Mutating a nanobody against the molybdopterin synthase sulfur carrier subunit

The target is the bacterial molybdopterin synthase sulfur carrier subunit: MKIYVKYFASIRDIMGTECANLDIEESISVDELWQGLIVGKETPQKVLVAVNYEYVNMNYKLKEGDEVAFFPPVTGG

The starting nanobody, numbered sequentially rather than by an antibody scheme: QVQLVESGGGVVQPGRSLRLSCAASGFTFDHYPMGWYRQAPGKQRELVASIGSSKKFPNYADSVKGRFTISRDNSKNTMYLQMNSLKPEDTAVYYCATNLRDEESEIYTAHWGQGTQVTVSS

Predicted complex (target, then binder):
């Protein structure tokens, strides 16, 4: 299945790119996707995620053609 | 203590194969993603491949796609990188990496091995 990833604001700087086009063999959660993408990078544990322009939780199961956007969290302290 | 120990590097001719191993300890291996990075002299460290805890999400840099295969054996706490059709531009120190959740901070903390040298030359 094809997944399109976009990174915004400080997430873009951490990842070193604006986007990634992925081919995933099986459906996974957004959390599994994120953890695999951040290997070797220090990132906030909490990020905001949108799929197809709608905010979702990290348990959302990805579907064919989903556009996944990652945003930095609001810092609370 | 978290430890990542790479092995399997060496000097090989172009077109040959090598298999790298990363032995992991000090954390719950099967709960975390793993990855391989490489760094050539004078260049920044770059992601080569990563694999999710469920093995469902192998990911590759474009430069190695089709030639390298990442895998993991959770029963042995070991990750592998099968490198076929090696080219001189694959020459680098290869590092094993993971990201662990830190309960005291609000970040995932990256952990690295010491590296294993791969040299592809005629």

All structures and binding outcomes here are computed predictions, not laboratory measurements.

1. The first round makes Pro33Glu and Met34Val in the binder's CDR1. Pro33 rests against target Gln35, Gly36 and Val39, while Met34 only grazes that valine. The pair is predicted to be deleterious, so the starting design remains the running best. The variant cannot be placed reliably on the target. A flexible, charged glutamate may be a poor substitute for a compact ring against the target helix, though either mutation could be responsible.

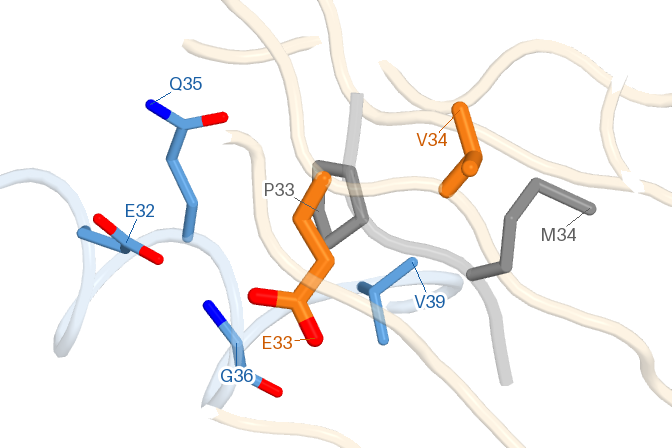
Pro33Glu and Met34Val near target Gln35, Gly36 and Val39, with old side chains gray, new ones orange and target residues blue. Dashes in these pictures mark polar contacts in a single prediction; some don't hold up in repeat predictions, and the text doesn't count them.

2. Arg101Thr and Asp102Tyr alter CDR3, where Arg101 lies against target Gln45 and the backbone of Asp102 hydrogen-bonds to it. The result is predicted to be neutral, and neither mutation is kept. Both positions lose steady contact and some hydrogen bonds disappear elsewhere, but the loop gains packing against target Gln35, Pro44 and Lys46. CDR3 seems able to trade one set of contacts for another.

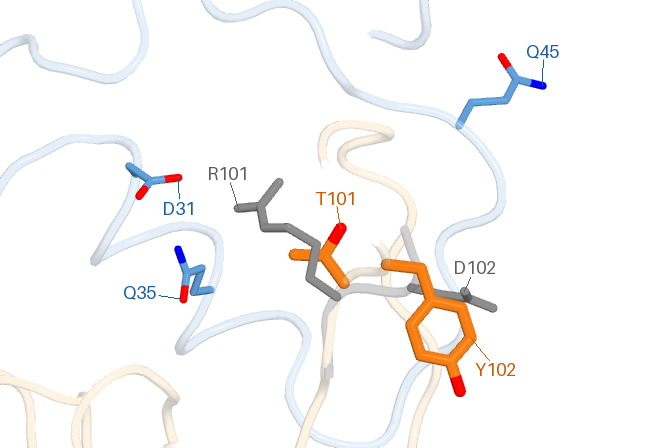
Arg101Thr and Asp102Tyr with target Asp31, Gln35 and Gln45.

3. Gly35Ile in CDR1 comes with Phe57Tyr in CDR2. Gly35 brushes target Val39, and Phe57 sits in a hydrophobic patch formed by target Leu22, Ile24, Ile28, Leu33, Gly36 and Leu37. This round is computed to be strongly unfavorable and is discarded. No dependable binding pose emerges. Both the added bulk at position 35 and a hydroxyl in the nonpolar patch are plausible causes.

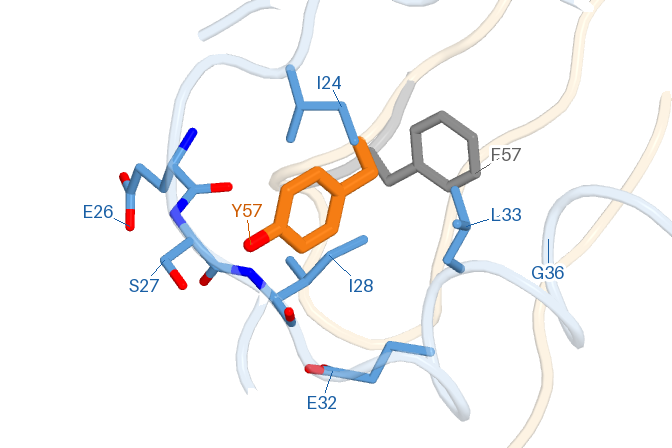
Phe57Tyr, laid onto the earlier design's pose, with target Ile24, Ile28, Leu33 and Gly36.

4. Next are Lys56His in CDR2 and Arg101Pro in CDR3. Lys56 lies along target Glu26 and Ile28, and Arg101 meets target Gln45. Predicted binding is essentially unchanged, and the running best stands. His56 retains only the glutamate contact, Pro101 scarcely reaches the glutamine, and binder Phe57 loses target Leu37. Neither long, basic side chain appears essential.

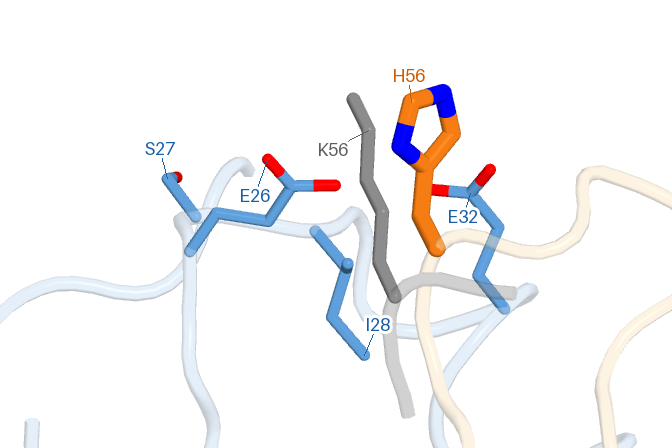
Lys56His beside target Glu26, Ser27, Ile28 and Glu32.

5. Ser50Asp in CDR2 is paired with Asp102Glu in CDR3. Ser50 hydrogen-bonds to the backbone of target Gly36, and the Asp102 backbone bonds to target Gln45. The combination is predicted to be highly deleterious and is dropped. The model finds no reliable complex. Since position 102 accepts tyrosine in round 2, suspicion falls on Asp50, whose carboxylate cannot donate a hydrogen bond to a backbone carbonyl as serine can.

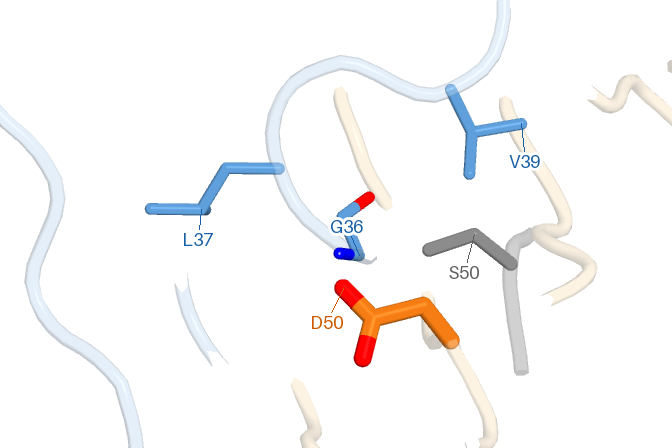
Ser50Asp with target Gly36, Leu37 and Val39.

6. Ser105Leu and Glu106Asp change neighbors in CDR3. Ser105 has no stable partner, while Glu106 pairs backbone to backbone with target Gln45. The computed effect is neutral, so neither is adopted. Leu105 also finds no lasting contact, and Asp106 preserves the hydrogen bond, probably because a main-chain interaction depends little on side-chain length.

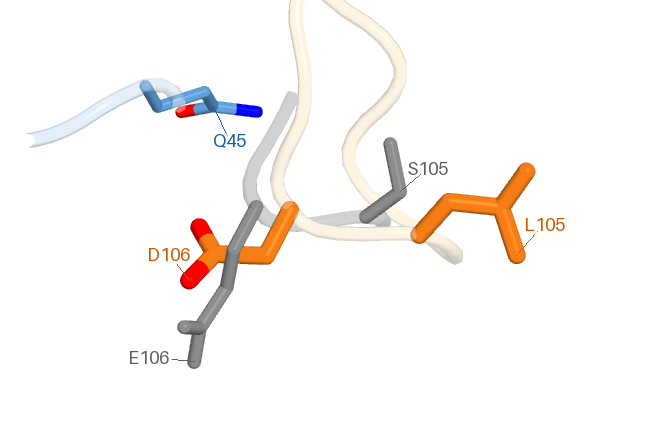
Glu106Asp and Ser105Leu with target Gln45.

7. This round makes Asn99Tyr and Glu106Ser in CDR3. Asn99 hydrogen-bonds to the backbone of target Ile38, Gly40 and Lys41 and leans on target Val39; Glu106 has its main-chain bond to target Gln45. Computed to be strongly unfavorable, the pair is rejected. Its placement on the target is uncertain. The likelier cause is Tyr99, a large ring where a small amide fits closely against the target loop.

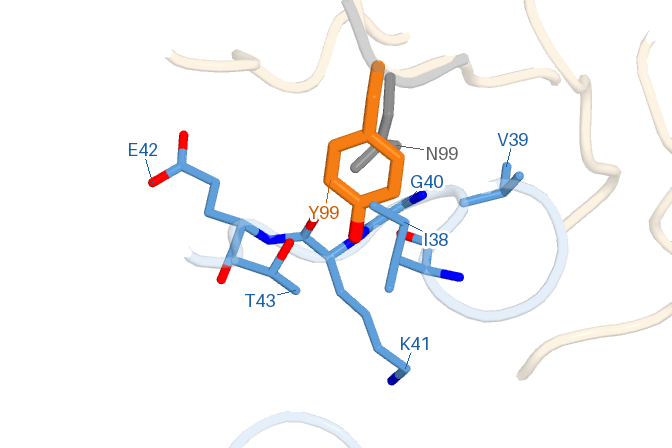
Asn99Tyr, laid onto the earlier design's pose, with target Ile38 through Thr43.

8. Asn99Asp and Asp102Asn swap an amide and an acid in CDR3, at residues that bond to the target backbone around Gly40 and to target Gln45, respectively. The swap is predicted to be neutral and is not retained. Asp99 still touches target Val39 but bonds only to target Gly40. Asn102 disengages, and the loop exchanges its bonds to target Gln45 for packing on target Gln35, Pro44 and Lys46. Taken with round 7, this suggests that size matters more than charge at position 99.

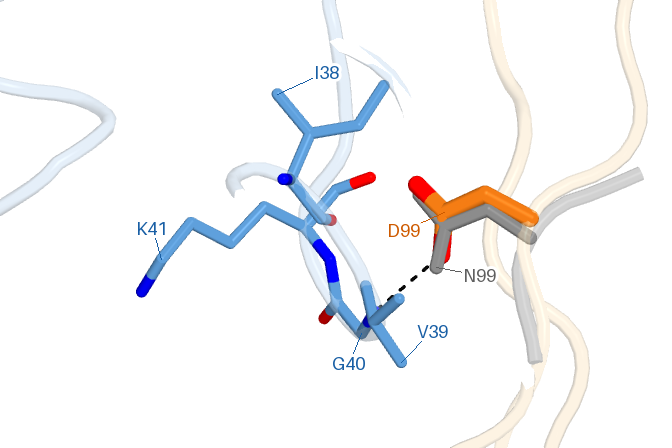
Asn99Asp with target Ile38, Val39, Gly40 and Lys41.

9. Pro33Ser and Gly35Leu return to CDR1, where the proline covers target Gln35, Gly36 and Val39 and the binder's glycine just reaches that valine. The prediction is strongly unfavorable, leaving the running best in place. No convincing pose is found. As in round 3, a bulky residue at position 35 may crowd the interface, but the loss of proline is an equally possible cause.

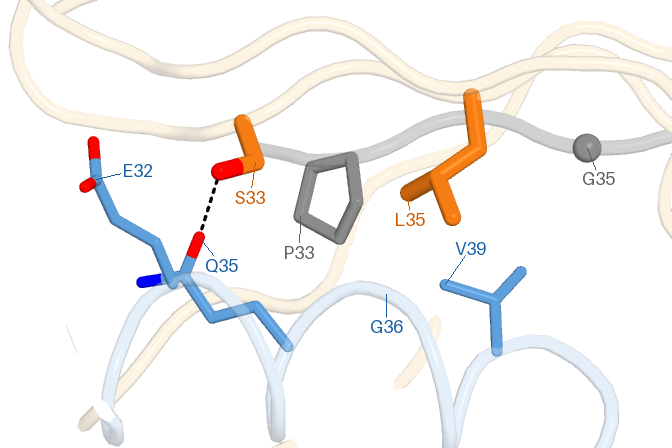
Pro33Ser and Gly35Leu with target Glu32, Gln35, Gly36 and Val39.

10. Ser105Ile and Ala110Arg both enlarge CDR3 side chains. Ser105 makes no consistent contact, whereas Ala110 sits against target Gly40. Together they are predicted to be severely deleterious and are set aside. The binder has no well-defined position. Because leucine is tolerated at 105 in round 6, the simplest inference is that arginine cannot fit where alanine meets the target loop.

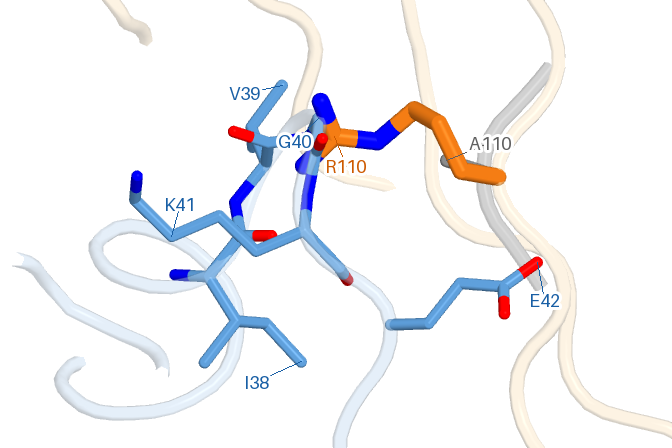
Ala110Arg, laid onto the earlier design's pose, with target Ile38 through Glu42.

11. Phe57Lys and Tyr108Asn replace aromatic residues in CDR2 and CDR3. Phe57 occupies the hydrophobic patch; Tyr108 contacts target Ile38 and Gln45 and pairs with the backbone of target Thr43. These mutations are computed to be unfavorable and are not kept. The modelled complex is too uncertain to interpret, but replacing both rings with polar groups probably sacrifices nonpolar packing.

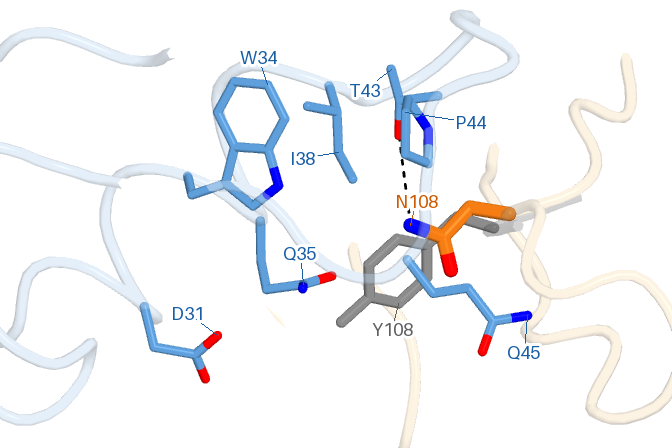
Tyr108Asn with target Gln35, Ile38, Thr43 and Gln45.

12. Gly52Ser in CDR2 accompanies Tyr108Trp in CDR3. Gly52 has no regular partner, and Tyr108 engages target Ile38, Thr43 and Gln45. The pair is predicted to be strongly beneficial and becomes the running best. Ser52 touches and hydrogen-bonds to target Glu32. Trp108 keeps the tyrosine's contacts and extends to target Gln35, while the backbone of binder Ala110 gains a bond to target Glu42. A hydroxyl facing an acid and a broader ring against the helix may both help; their contributions cannot be separated.

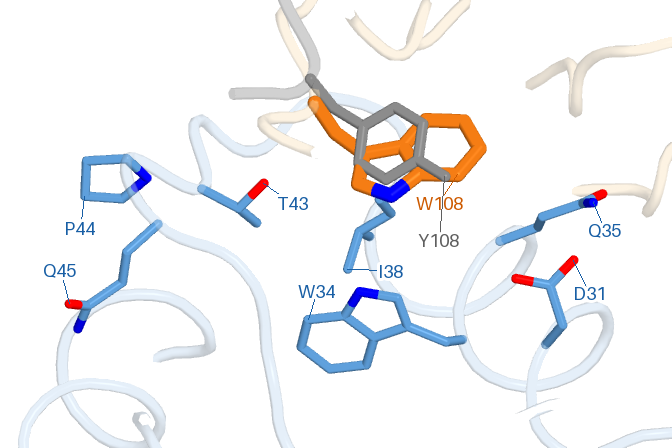
Tyr108Trp with target Gln35, Ile38, Thr43 and Gln45.

13. With Ser52 and Trp108 carried forward, Lys56His and Phe57Tyr modify CDR2. Lys56 contacts target Glu26 and Ile28, beside Phe57 in the hydrophobic patch. The outcome is computed to be strongly unfavorable, and both are discarded. His56 only skims the glutamate, Tyr57 packs against just target Ile28 and Glu32, and binder Trp108 loses target Gln35. As His56 is tolerated in round 4, the tyrosine hydroxyl probably keeps the ring from settling into the patch.

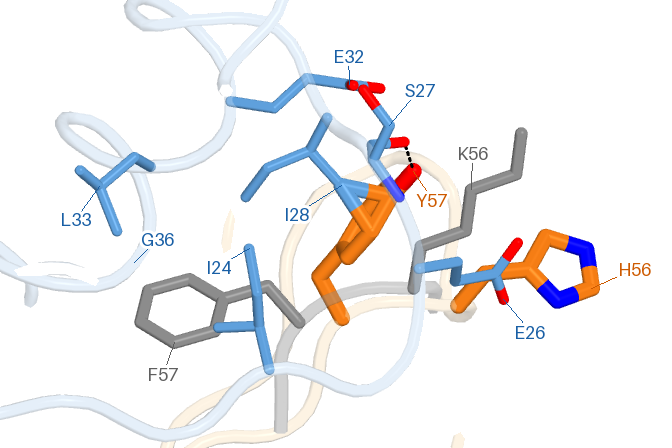
Phe57Tyr and Lys56His with target Glu26, Ile28, Glu32 and Leu33.

14. Met34Tyr in CDR1 and Lys55Asn in CDR2 change residues that lightly touch target Val39 and Glu32, respectively. A large deleterious effect is predicted, so the running best holds. Both contacts stay marginal. Binder Ser54 gains a backbone bond to target Glu32, but binder Ser50 loses its hold on target Gly36 and Val39. Position 34 usually points into a nanobody's core, so tyrosine may distort the binding surface from beneath.

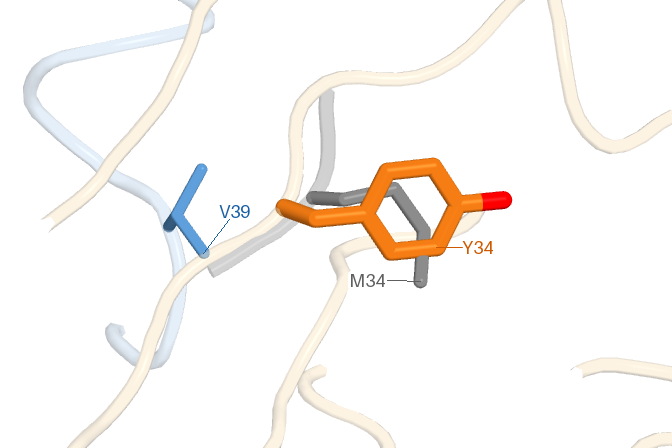
Met34Tyr with target Val39.

15. Pro33Asn in CDR1 is combined with Ile107Val in CDR3. In the running best, Pro33 rests on target Gln35 and Val39, and Ile107 on target Thr43. The variant is computed to be highly unfavorable and is dropped. Asn33 bonds to the backbone of target Gln35 but gives up target Val39. Val107 keeps its packing and adds a backbone bond to target Gln45, while binder Ala110 loses its bond to target Glu42. The new hydrogen bonds may not repay the loss of proline's rigidity and fit.

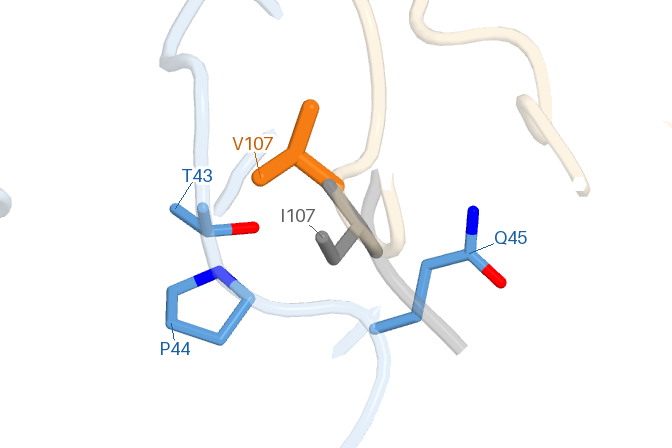
Ile107Val with target Thr43, Pro44 and Gln45.

16. Lys55Ser in CDR2 and Thr109Arg in CDR3 replace residues in glancing contact with target Glu32 and Glu42, respectively. This pair is predicted to be beneficial and joins the running best. The new side chains remain peripheral, and binder Ser54 gains a backbone bond to target Glu32. That bond also appears in round 14, so contacts alone do not explain the gain. Longer-range attraction between Arg109 and target Glu42 is one possibility.

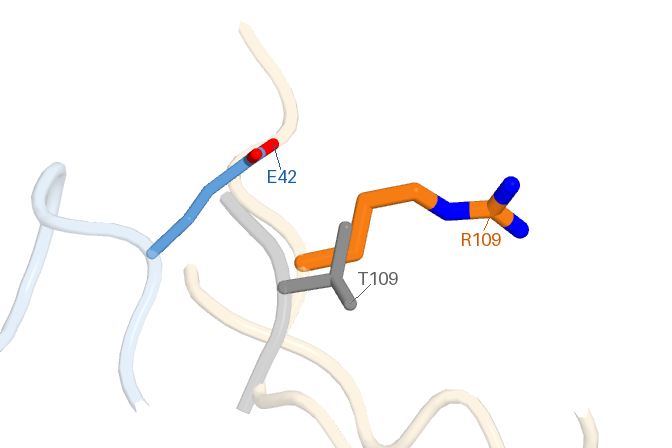
Thr109Arg with target Glu42.

17. On the design now carrying Ser55 and Arg109, the mutations are Phe57Tyr and Glu106Asp. Phe57 fills the hydrophobic patch, and Glu106 pairs with the backbone of target Gln45. They are computed to be strongly unfavorable and are rejected. Tyr57 loses target Leu22 and Leu37, and Asp106 loses the backbone bond. Since Asp106 is tolerated in round 6, the cost of burying a hydroxyl is again the likelier explanation.

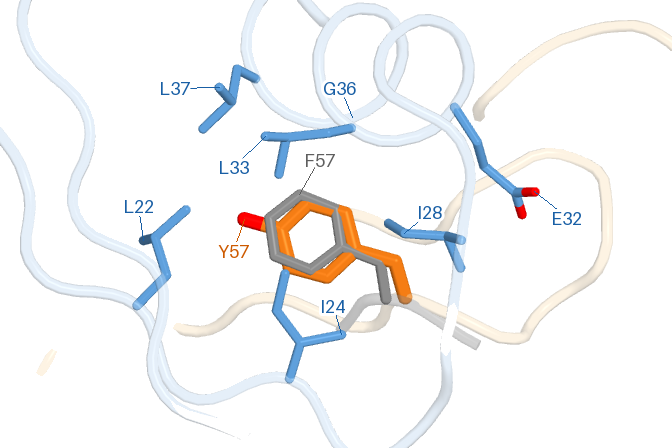
Phe57Tyr with target Leu22, Ile24, Ile28, Leu33 and Leu37.

18. Ser54Thr in CDR2 comes with Asp102Leu in CDR3. Ser54 bonds to target Glu32 through both side chain and backbone, and the Asp102 backbone bonds to target Gln45. The predicted effect is deleterious, and neither is kept. Thr54 packs against the glutamate and retains only the side-chain bond. Leu102 makes no lasting contact, and binder Ile107 loses target Glu42. Threonine's extra methyl may disturb the CDR2 turn, though a shift in CDR3 could also contribute.

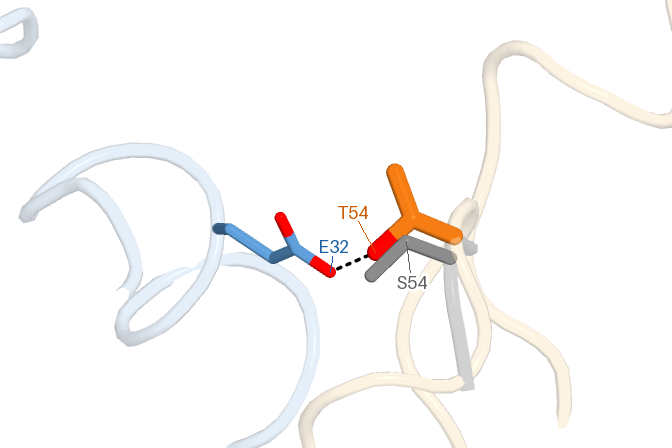
Ser54Thr with target Glu32.

19. Ser54Lys and Phe57Tyr alter the CDR2 residues that bond to target Glu32 and cover the hydrophobic patch. The round is predicted to be strongly deleterious, and the running best is unchanged. Lys54 hardly reaches the glutamate despite its opposite charge, and Tyr57 loses target Leu22, Ile24 and Leu37. Binder Ser53 gains bonds to target Gln35, while binder Trp108 loses that residue. CDR2 appears to slide off the patch, with new polar contacts failing to compensate.

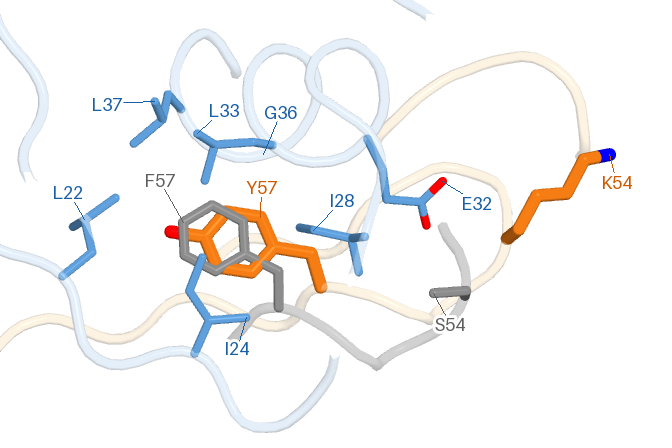
Phe57Tyr and Ser54Lys with target Leu22, Ile24, Ile28, Glu32 and Leu37.

The best design overall carries Gly52Ser, Lys55Ser, Tyr108Trp and Thr109Arg. It is computed to be far more favorable than the start, and its interface is modelled with confidence.

Its sequence is: QVQLVESGGGVVQPGRSLRLSCAASGFTFDHYPMGWYRQAPGKQRELVASISSSSKFPNYADSVKGRFTISRDNSKNTMYLQMNSLKPEDTAVYYCATNLRDEESEIWRAHWGQGTQVTVSS

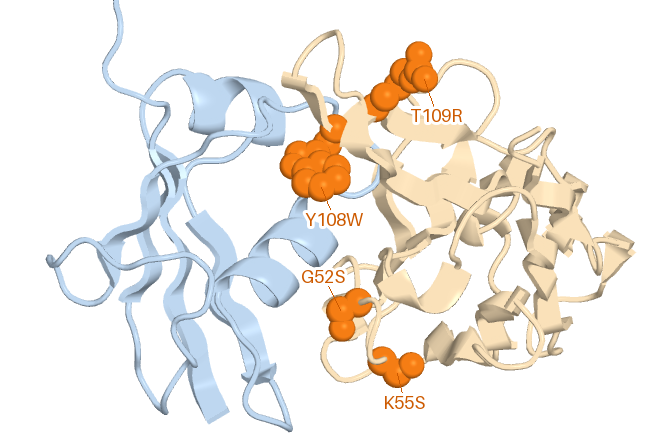
The whole final complex, with the target pale blue, the binder pale orange and side chains that differ from the start as orange spheres.

Against this target, the predictions favor a nonpolar ring at binder position 57, where phenylalanine covers the patch around target Leu22, Ile24, Ile28, Leu33 and Leu37. Every variant with tyrosine or lysine there fares worse, although each also carries another mutation. Nearby, they favor small hydrogen-bonding residues: Ser50 toward the backbone of target Gly36, and Ser52 and Ser54 toward target Glu32.

Around target Val39 and Gly40, the predictions favor compact binder residues, namely Pro33, Gly35, Ala110 and asparagine or aspartate at 99. Framework Tyr37 and Trp112 also contact this stretch but are untested. In CDR3, the preferred design lays Trp108 against target Gln35, Ile38 and Gln45, with its backbone paired to target Thr43. Its computed benefit is seen only together with Ser52, as that of Arg109 is with Ser55.

Binder positions 56, 101, 102, 105 and 106 accept some substitutions without predicted gain. The changes the predictions argue against are polar groups in the hydrophobic patch, an acid at 50, loss of proline at 33, and added bulk at 34, 35, 54, 99 or 110.